A binder for the DUF2383 domain-containing protein, a bacterial target, had to cover a mostly helical surface of mixed chemistry. Leucines, valines, a methionine and a tyrosine offered nonpolar area to bury, but they lay among glutamates and arginines, which are costly to strip of water without a polar partner.

Target sequence: MANETKKQQSEGLTGISNIAYDLMVVLSNKLEGIAAIEEYRQDAVDTGDSDCAALFERIQRQDRESVDELRSHLVRHLQGT

Starting design, a 93-residue minibinder: SESFSSSFEAFFAALSSGGSDEAISVIDFFIRILSRYFKRRSGDPEAEELIKKLYELRDELKSLLKSGSASEEELRRVVQELARVFVELLQRL

Predicted complex (target, then binder):
Amino acid sequence: MANETKKQQSEGLTGISNIAYDLMVVLSNKLEGIAAIEEYRQDAVDTGDSDCAALFERIQRQDRESVDELRSHLVRHLQGT
Amino acid sequence: SESFSSSFEAFFAALSSGGSDEAISVIDFFIRILSRYFKRRSGDPEAEELIKKLYELRDELKSLLKSGSASEEELRRVVQELARVFVELLQRL
Repeated sequence: MANETKKQQSEGLTGISNIAYDLMVVLSNKLEGIAAIEEYRQDAVDTGDSDCAALFERIQRQDRESVDELRSHLVRHLQGT
Repeated sequence: SESFSSSFEAFFAALSSGGSDEAISVIDFFIRILSRYFKRRSGDPEAEELIKKLYELRDELKSLLKSGSASEEELRRVVQELARVFVELLQRL
């Protein structure tokens, strides 16, 4: 993928390690997904699909936990520890 | 473990090769994602100030790289400040 090639070049250019770049990409995807799932949860509520609404709430909870872990690791990599 | 010296060596080697556009692109990508995230949540003026500072530092780095005469110390200062501000913003997620 084009992002893979840019990732390797970017590591050398920014001082950002290969892992920090990976963490940034995954964290970015999670943040975008959290916003989208809130819309999907509201759709399920609006149509009366309580099972899907509950599923989306659970996914959001898992995503927030992932954001916390990703943030912690990314901060360490940016600080050089 | 990785050291600050090692990270800066890789950074400056890449600048010597003329790959600075990729560095700016990575920084810009991440700032844009964080900016969009905090705008959706509305009402975090401290995050908005940090995002403004990130854009200013990106522009400063872009200017230094374009000049071709920036000292190693000037580049290191801006990169270190970018990392510090990113960390501060990430703590607000």

Every structure and outcome described here, and thus every statement about binding, came from computational prediction rather than measurement.

The starting design faced the target mainly with its second and fourth helices. Each step made one or more changes to the template, meaning the best design up to that point, and was judged against it.

## Step 1: E2R

E2R was predicted to be neutral. The binder's Glu2, in the N-terminal loop, had no steady partner, and arginine only grazed the target's Gln79 and Gly80. Charge seemed to matter little at this edge, and the template was unchanged.

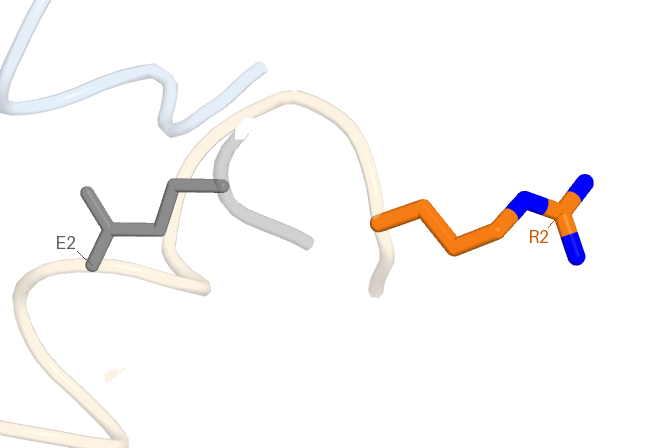
E2R with the old binder laid onto the new pose, the old side chain gray and the new one orange; target residues, blue in these close-ups, are too distant to be drawn here. Dashes in these pictures mark polar contacts in a single prediction; the text counts only contacts that most of the models share.

## Step 2: L93Q

L93Q was predicted to be deleterious. The binder's C-terminal Leu93 had rested against the target's Leu27, Leu31, Val67 and Arg71, whereas the glutamine variant could not be placed with confidence. A polar amide was probably a poor match for this largely nonpolar patch, and leucine stayed.

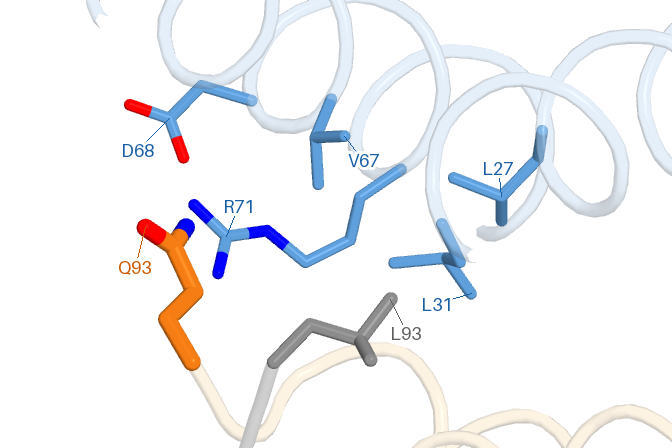
L93Q laid onto the earlier design's pose, with the target's Leu27, Leu31, Val67, Asp68 and Arg71.

## Step 3: I33A

I33A was predicted to be strongly beneficial and became the template. Alanine, in the binder's second helix, touched the target's Ser28 and Glu32 just as isoleucine had, but the pose shifted. The binder's Phe11 gained the target's Tyr21, and its Val26 gained Met24 and Val25, while its Leu93 left Leu27, Leu31 and Val67. The branched isoleucine may have propped the helices apart, with a methyl group letting them settle together.

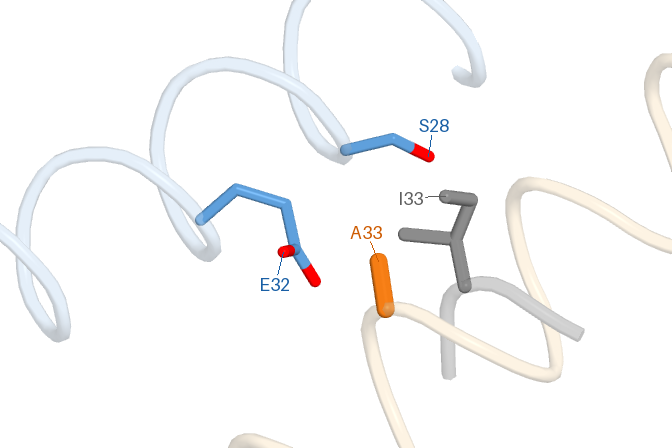
I33A beside the target's Ser28 and Glu32.

## Step 4: V26F+I27L+L90K

The prediction for V26F+I27L+L90K was strongly deleterious, and the set was discarded. In the binder's second helix, Val26 had lain against the target's Tyr21, Met24 and Val25, while Ile27 had no steady contact. Leu90, in its fourth helix, had covered the target's Arg71, Leu74 and Val75. The variant had no reliable pose. Crowding by phenylalanine and burial of a lysine near an arginine were both plausible causes, but no change could be blamed individually.

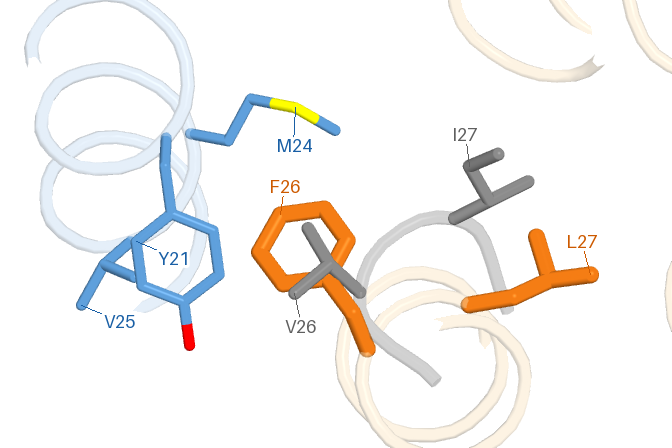
V26F and I27L near the target's Tyr21, Met24 and Val25.

## Step 5: V87A

V87A was predicted to be strongly deleterious. Val87, in the binder's fourth helix, had packed against the target's Leu78 and Gln79, and alanine reached only Leu78. The binder's Leu93 regained the target's Val67, but this apparently could not offset the lost packing. Valine was retained.

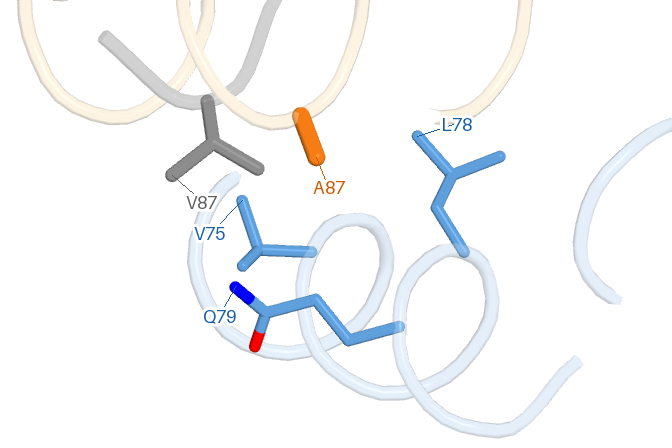
V87A with the target's Val75, Leu78 and Gln79.

## Step 6: L93W

For L93W, the predicted effect was neutral. The binder's terminal leucine by then touched only the target's Arg71, and tryptophan added Leu31 and Val67. In a shifted pose, the binder's Phe29 met the target's Glu32 and the backbone of its Leu90 hydrogen-bonded to Arg71, but its Leu34 lost Leu31. Gains and losses may have cancelled, and the template kept leucine.

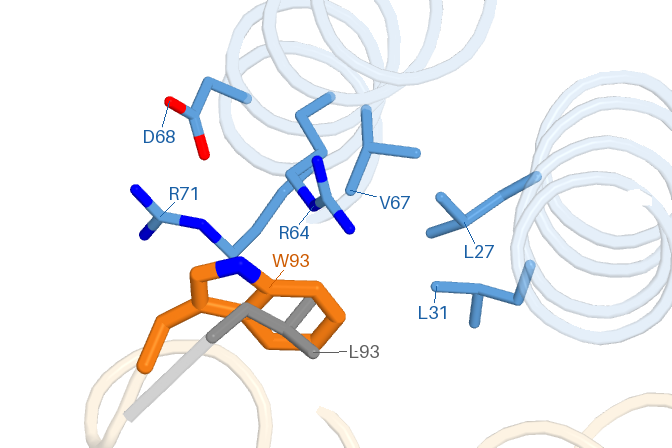
L93W among the target's Leu27, Leu31, Arg64, Val67, Asp68 and Arg71.

## Step 7: L34I

L34I was predicted to be strongly deleterious and was rejected. Leu34, in the binder's second helix, had packed against the target's Leu31, which isoleucine scarcely reached. New contacts from the binder's Phe29 and Leu93, to the target's Glu32 and Leu31 respectively, did not compensate. Isoleucine branches nearer the backbone, so shape rather than hydrophobicity probably made the difference.

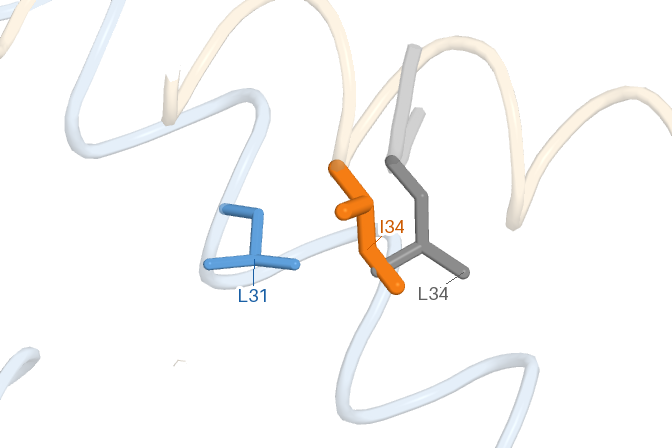
L34I opposite the target's Leu31.

## Step 8: S3N

S3N made no appreciable difference to the prediction. Ser3, in the binder's first helix, had merely brushed the target's Gln79 and Gly80, and asparagine found no lasting partner. Either small polar residue seemed adequate at the rim, and serine remained.

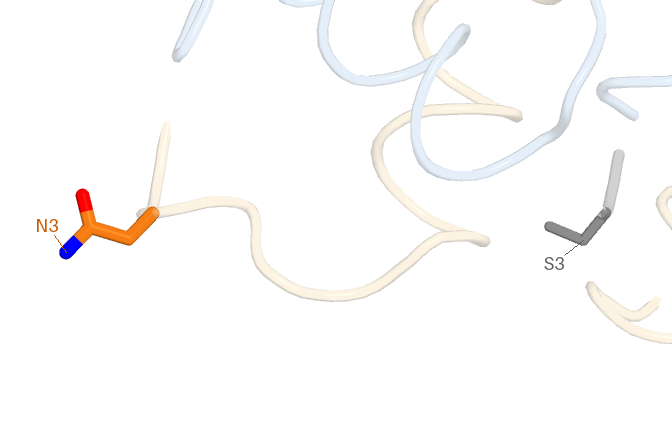
S3N with the old binder laid onto the new pose and no target residue close enough to be drawn.

## Step 9: A10V

A10V was likewise predicted to be neutral. The binder's Ala10, in the first helix, had rested on the target's Ser17, whereas valine lightly touched Thr14. The extra nonpolar bulk appeared to gain little beside these polar residues, and it was not adopted.

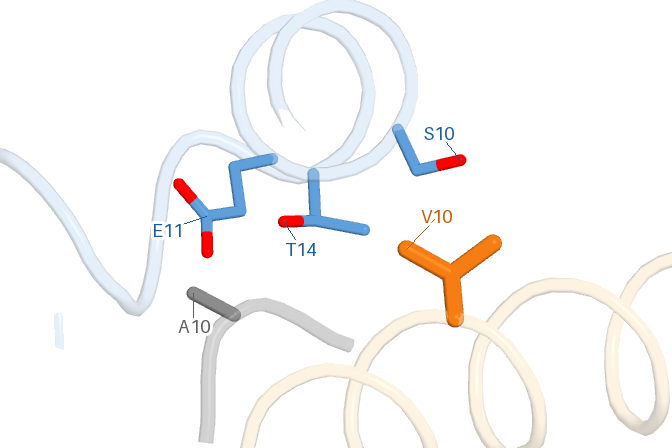
A10V with the old binder laid onto the new pose, near the target's Ser10, Glu11 and Thr14.

## Step 10: R40M

R40M was predicted to be beneficial and was carried forward. Arg40, late in the binder's second helix, had touched the target's Ala35 and formed a salt bridge with Glu39. Methionine gave up that bridge and lay across Ile34, Ala35 and Glu38. The binder's Arg36 also gained the target's Ala35 and Ala36, and its Phe29 gained Glu32. Exposed salt bridges compete with water, so broader packing by a flexible nonpolar chain was plausibly worth more.

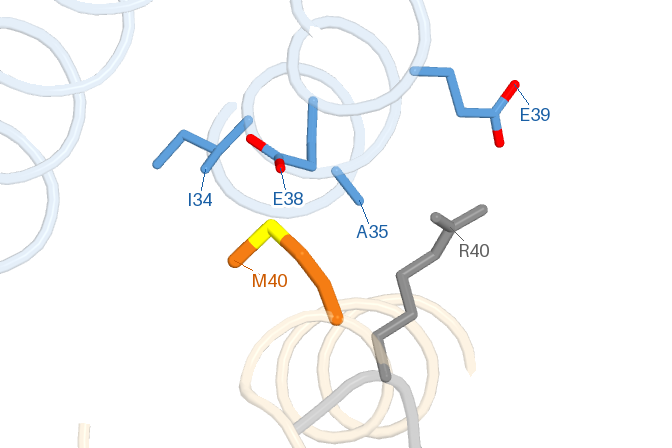
R40M against the target's Ile34, Ala35, Glu38 and Glu39.

## Step 11: E22S

The predicted outcome of E22S was neutral. Neither glutamate nor serine at this position in the binder's second helix engaged the target steadily, so removing the charge presumably disturbed nothing important. The template stood.

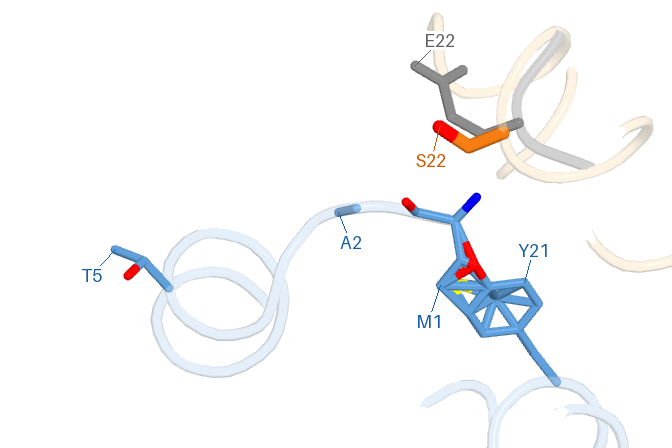
E22S with the target's Met1, Ala2, Thr5 and Tyr21.

## Step 12: V26L

V26L was also predicted to be neutral, and valine was kept. Both side chains, projecting from the binder's second helix, met the target's Tyr21, Met24 and Val25. This patch seemed to accept a somewhat longer aliphatic residue without rewarding it.

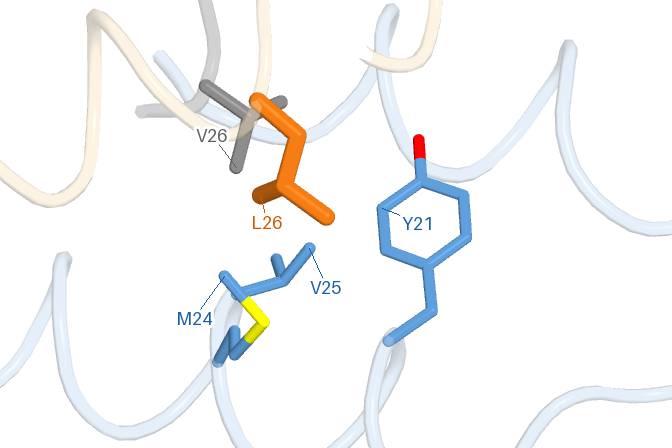
V26L against the target's Tyr21, Met24 and Val25.

## Step 13: R36K

R36K left the prediction essentially unchanged. Arg36, in the binder's second helix, had formed salt bridges with the target's Glu32 and Glu39 and touched Ala35 and Ala36; lysine retained only Glu32 and Ala35. Elsewhere, the binder's Ala83 replaced its Phe8 against the target's Leu78. A positive charge near Glu32 may have been sufficient, although the template kept arginine.

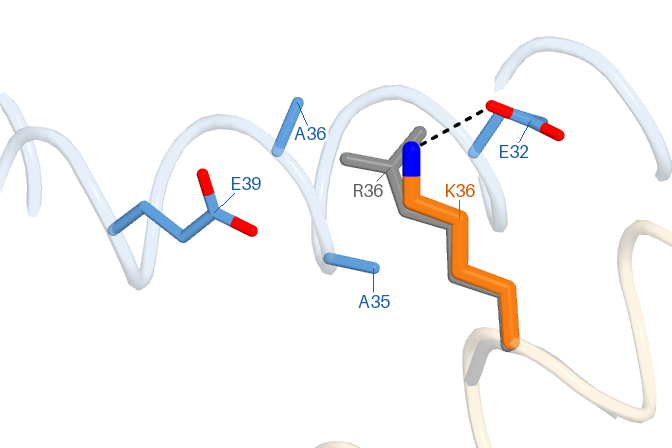
R36K with the target's Glu32, Ala35, Ala36 and Glu39.

## Step 14: F4W+F30M+M40A

Together, F4W+F30M+M40A were predicted to be deleterious and were dropped. Phe4, in the binder's first helix, had packed on the target's Gln79 and shared a backbone hydrogen bond with it, whereas tryptophan only skimmed Leu78 and Gln79. In the second helix, methionine at position 30 kept the target's Met24 and Leu74 but lost Leu27, and alanine at 40 kept Ala35 but lost Ile34 and Glu38.

The binder's Leu93 gained the target's Leu31, but its Arg41 came near the like-charged Arg64 of the target. Thinner packing and repulsion could both have contributed, and the three changes could not be separated.

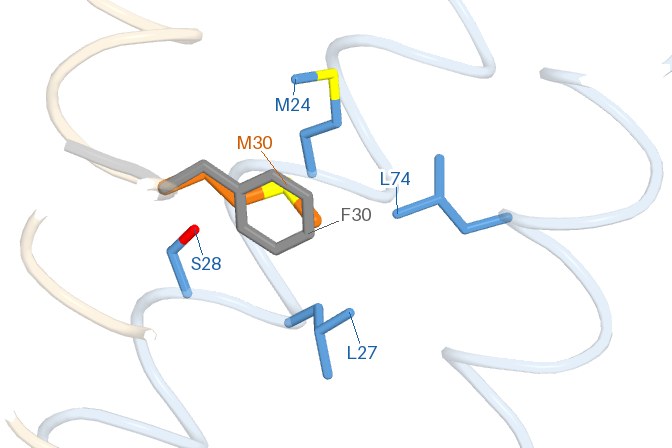
F30M with the target's Met24, Leu27, Ser28 and Leu74.

## Step 15: S6A+A10G+G19R

The combination S6A+A10G+G19R was predicted to be beneficial and became the template. Binder positions 6, in the first helix, and 19, in the following loop, had no steady target contact before or after. Ala10 had rested on the target's Ser17, and glycine just touched Tyr21. The binder's Phe11 gained a backbone hydrogen bond to that tyrosine and its Ala14 packed against it, while its Phe8 left the target's Leu78. The first helix may have seated better on Tyr21, but no single change could be credited.

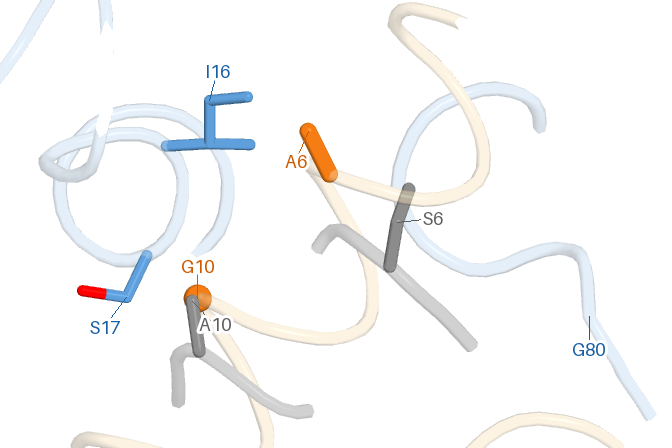
A10G and S6A with the target's Ile16, Ser17 and Gly80.

## Step 16: S7A

S7A was predicted to be deleterious. Ser7, in the binder's first helix, had packed against and hydrogen-bonded to the target's His77. Alanine touched Leu78 instead, and the bond from the backbone of the binder's Phe11 to the target's Tyr21 disappeared. The hydroxyl probably helped to position this helix, and serine stayed.

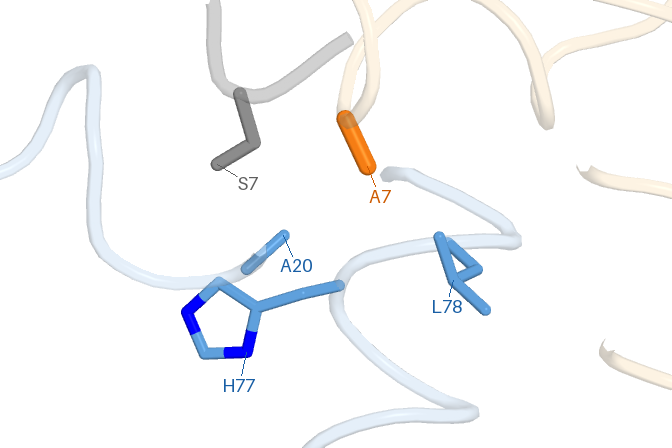
S7A with the old binder laid onto the new pose, beside the target's Ala20, His77 and Leu78.

## Step 17: V87Y

A deleterious effect was predicted for V87Y, which was not retained. Valine in the binder's fourth helix had contacted the target's Val75, Leu78 and Gln79, and tyrosine kept only Val75. The binder's Phe8 regained Leu78, but its Ser7 lost the hydrogen bond to the target's His77, and its Phe11 backbone bond and Ala14 contact with Tyr21 were lost too. Taken with V87A, this suggested a site that alanine underfilled and tyrosine overcrowded.

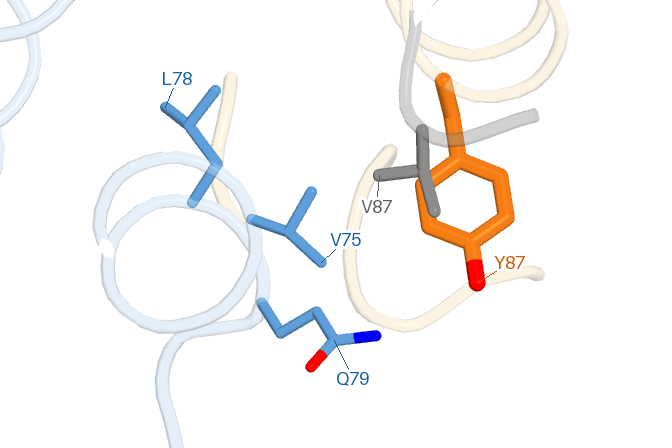
V87Y with the target's Val75, Leu78 and Gln79.

## Step 18: F86L

F86L was predicted to be deleterious, leaving the template as it was. Phe86, in the binder's fourth helix, had packed against the target's Met24, whereas leucine made only glancing contact with Met24 and Leu78. The backbone bond from the binder's Phe11 to the target's Tyr21 was again lost. Aromatic rings pack well against methionine, and leucine was probably too small to substitute.

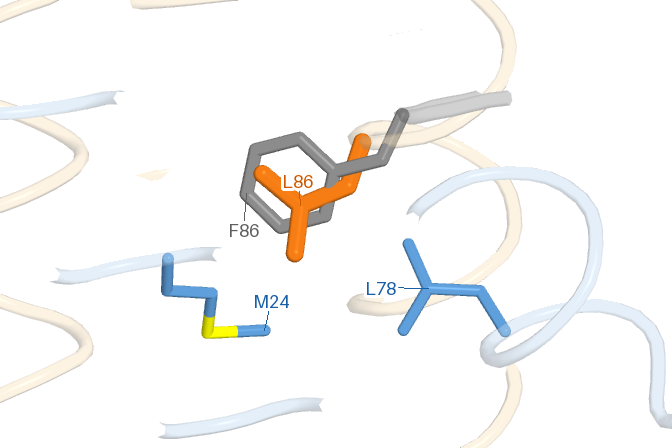
F86L near the target's Met24 and Leu78.

## The final design and the target's preferences

The best design was that of step 15, carrying S6A+A10G+G19R+I33A+R40M. It was predicted to be far better than the start, with a confidently modelled interface.

Final design: SESFSASFEGFFAALSSGRSDEAISVIDFFIRALSRYFKMRSGDPEAEELIKKLYELRDELKSLLKSGSASEEELRRVVQELARVFVELLQRL

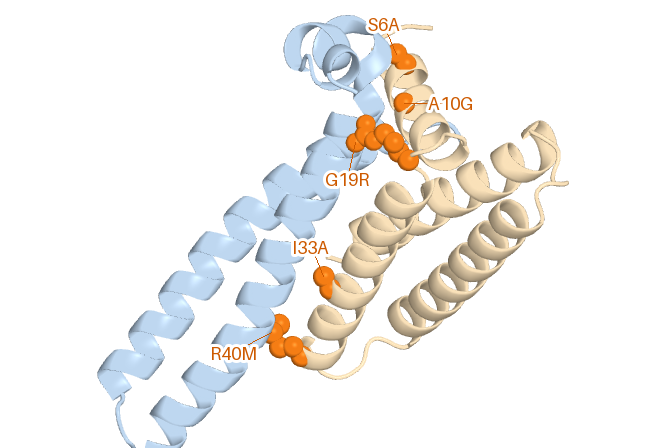
The whole final complex, with the target pale blue, the binder pale orange and the side chains that differ from the start as orange spheres.

The predictions favored closely fitted nonpolar side chains along the binder's second and fourth helices: leucine at 34 against the target's Leu31, methionine at 40 over Ile34 and Ala35, phenylalanine at 86 on Met24, and valine at 87 among Val75, Leu78 and Gln79. Binder position 26 accepted valine or leucine, and 93 accepted leucine or tryptophan. The binder's Phe11, Phe29, Phe30, Tyr37 and Leu90 also carried the modelled interface, although none was tested alone.

Small residues were favored at binder position 33, where alanine faced the target's Ser28 and Glu32, and at 7, where serine bonded to His77. Either arginine or lysine at 36 paired with the target's Glu32, while the changes tried singly at binder positions 2, 3, 10 and 22 mattered little. The predictions argued against isoleucine at 33 or 34, glutamine at 93, a smaller residue at 86, a much smaller or larger one at 87, and loss of the hydroxyl at 7.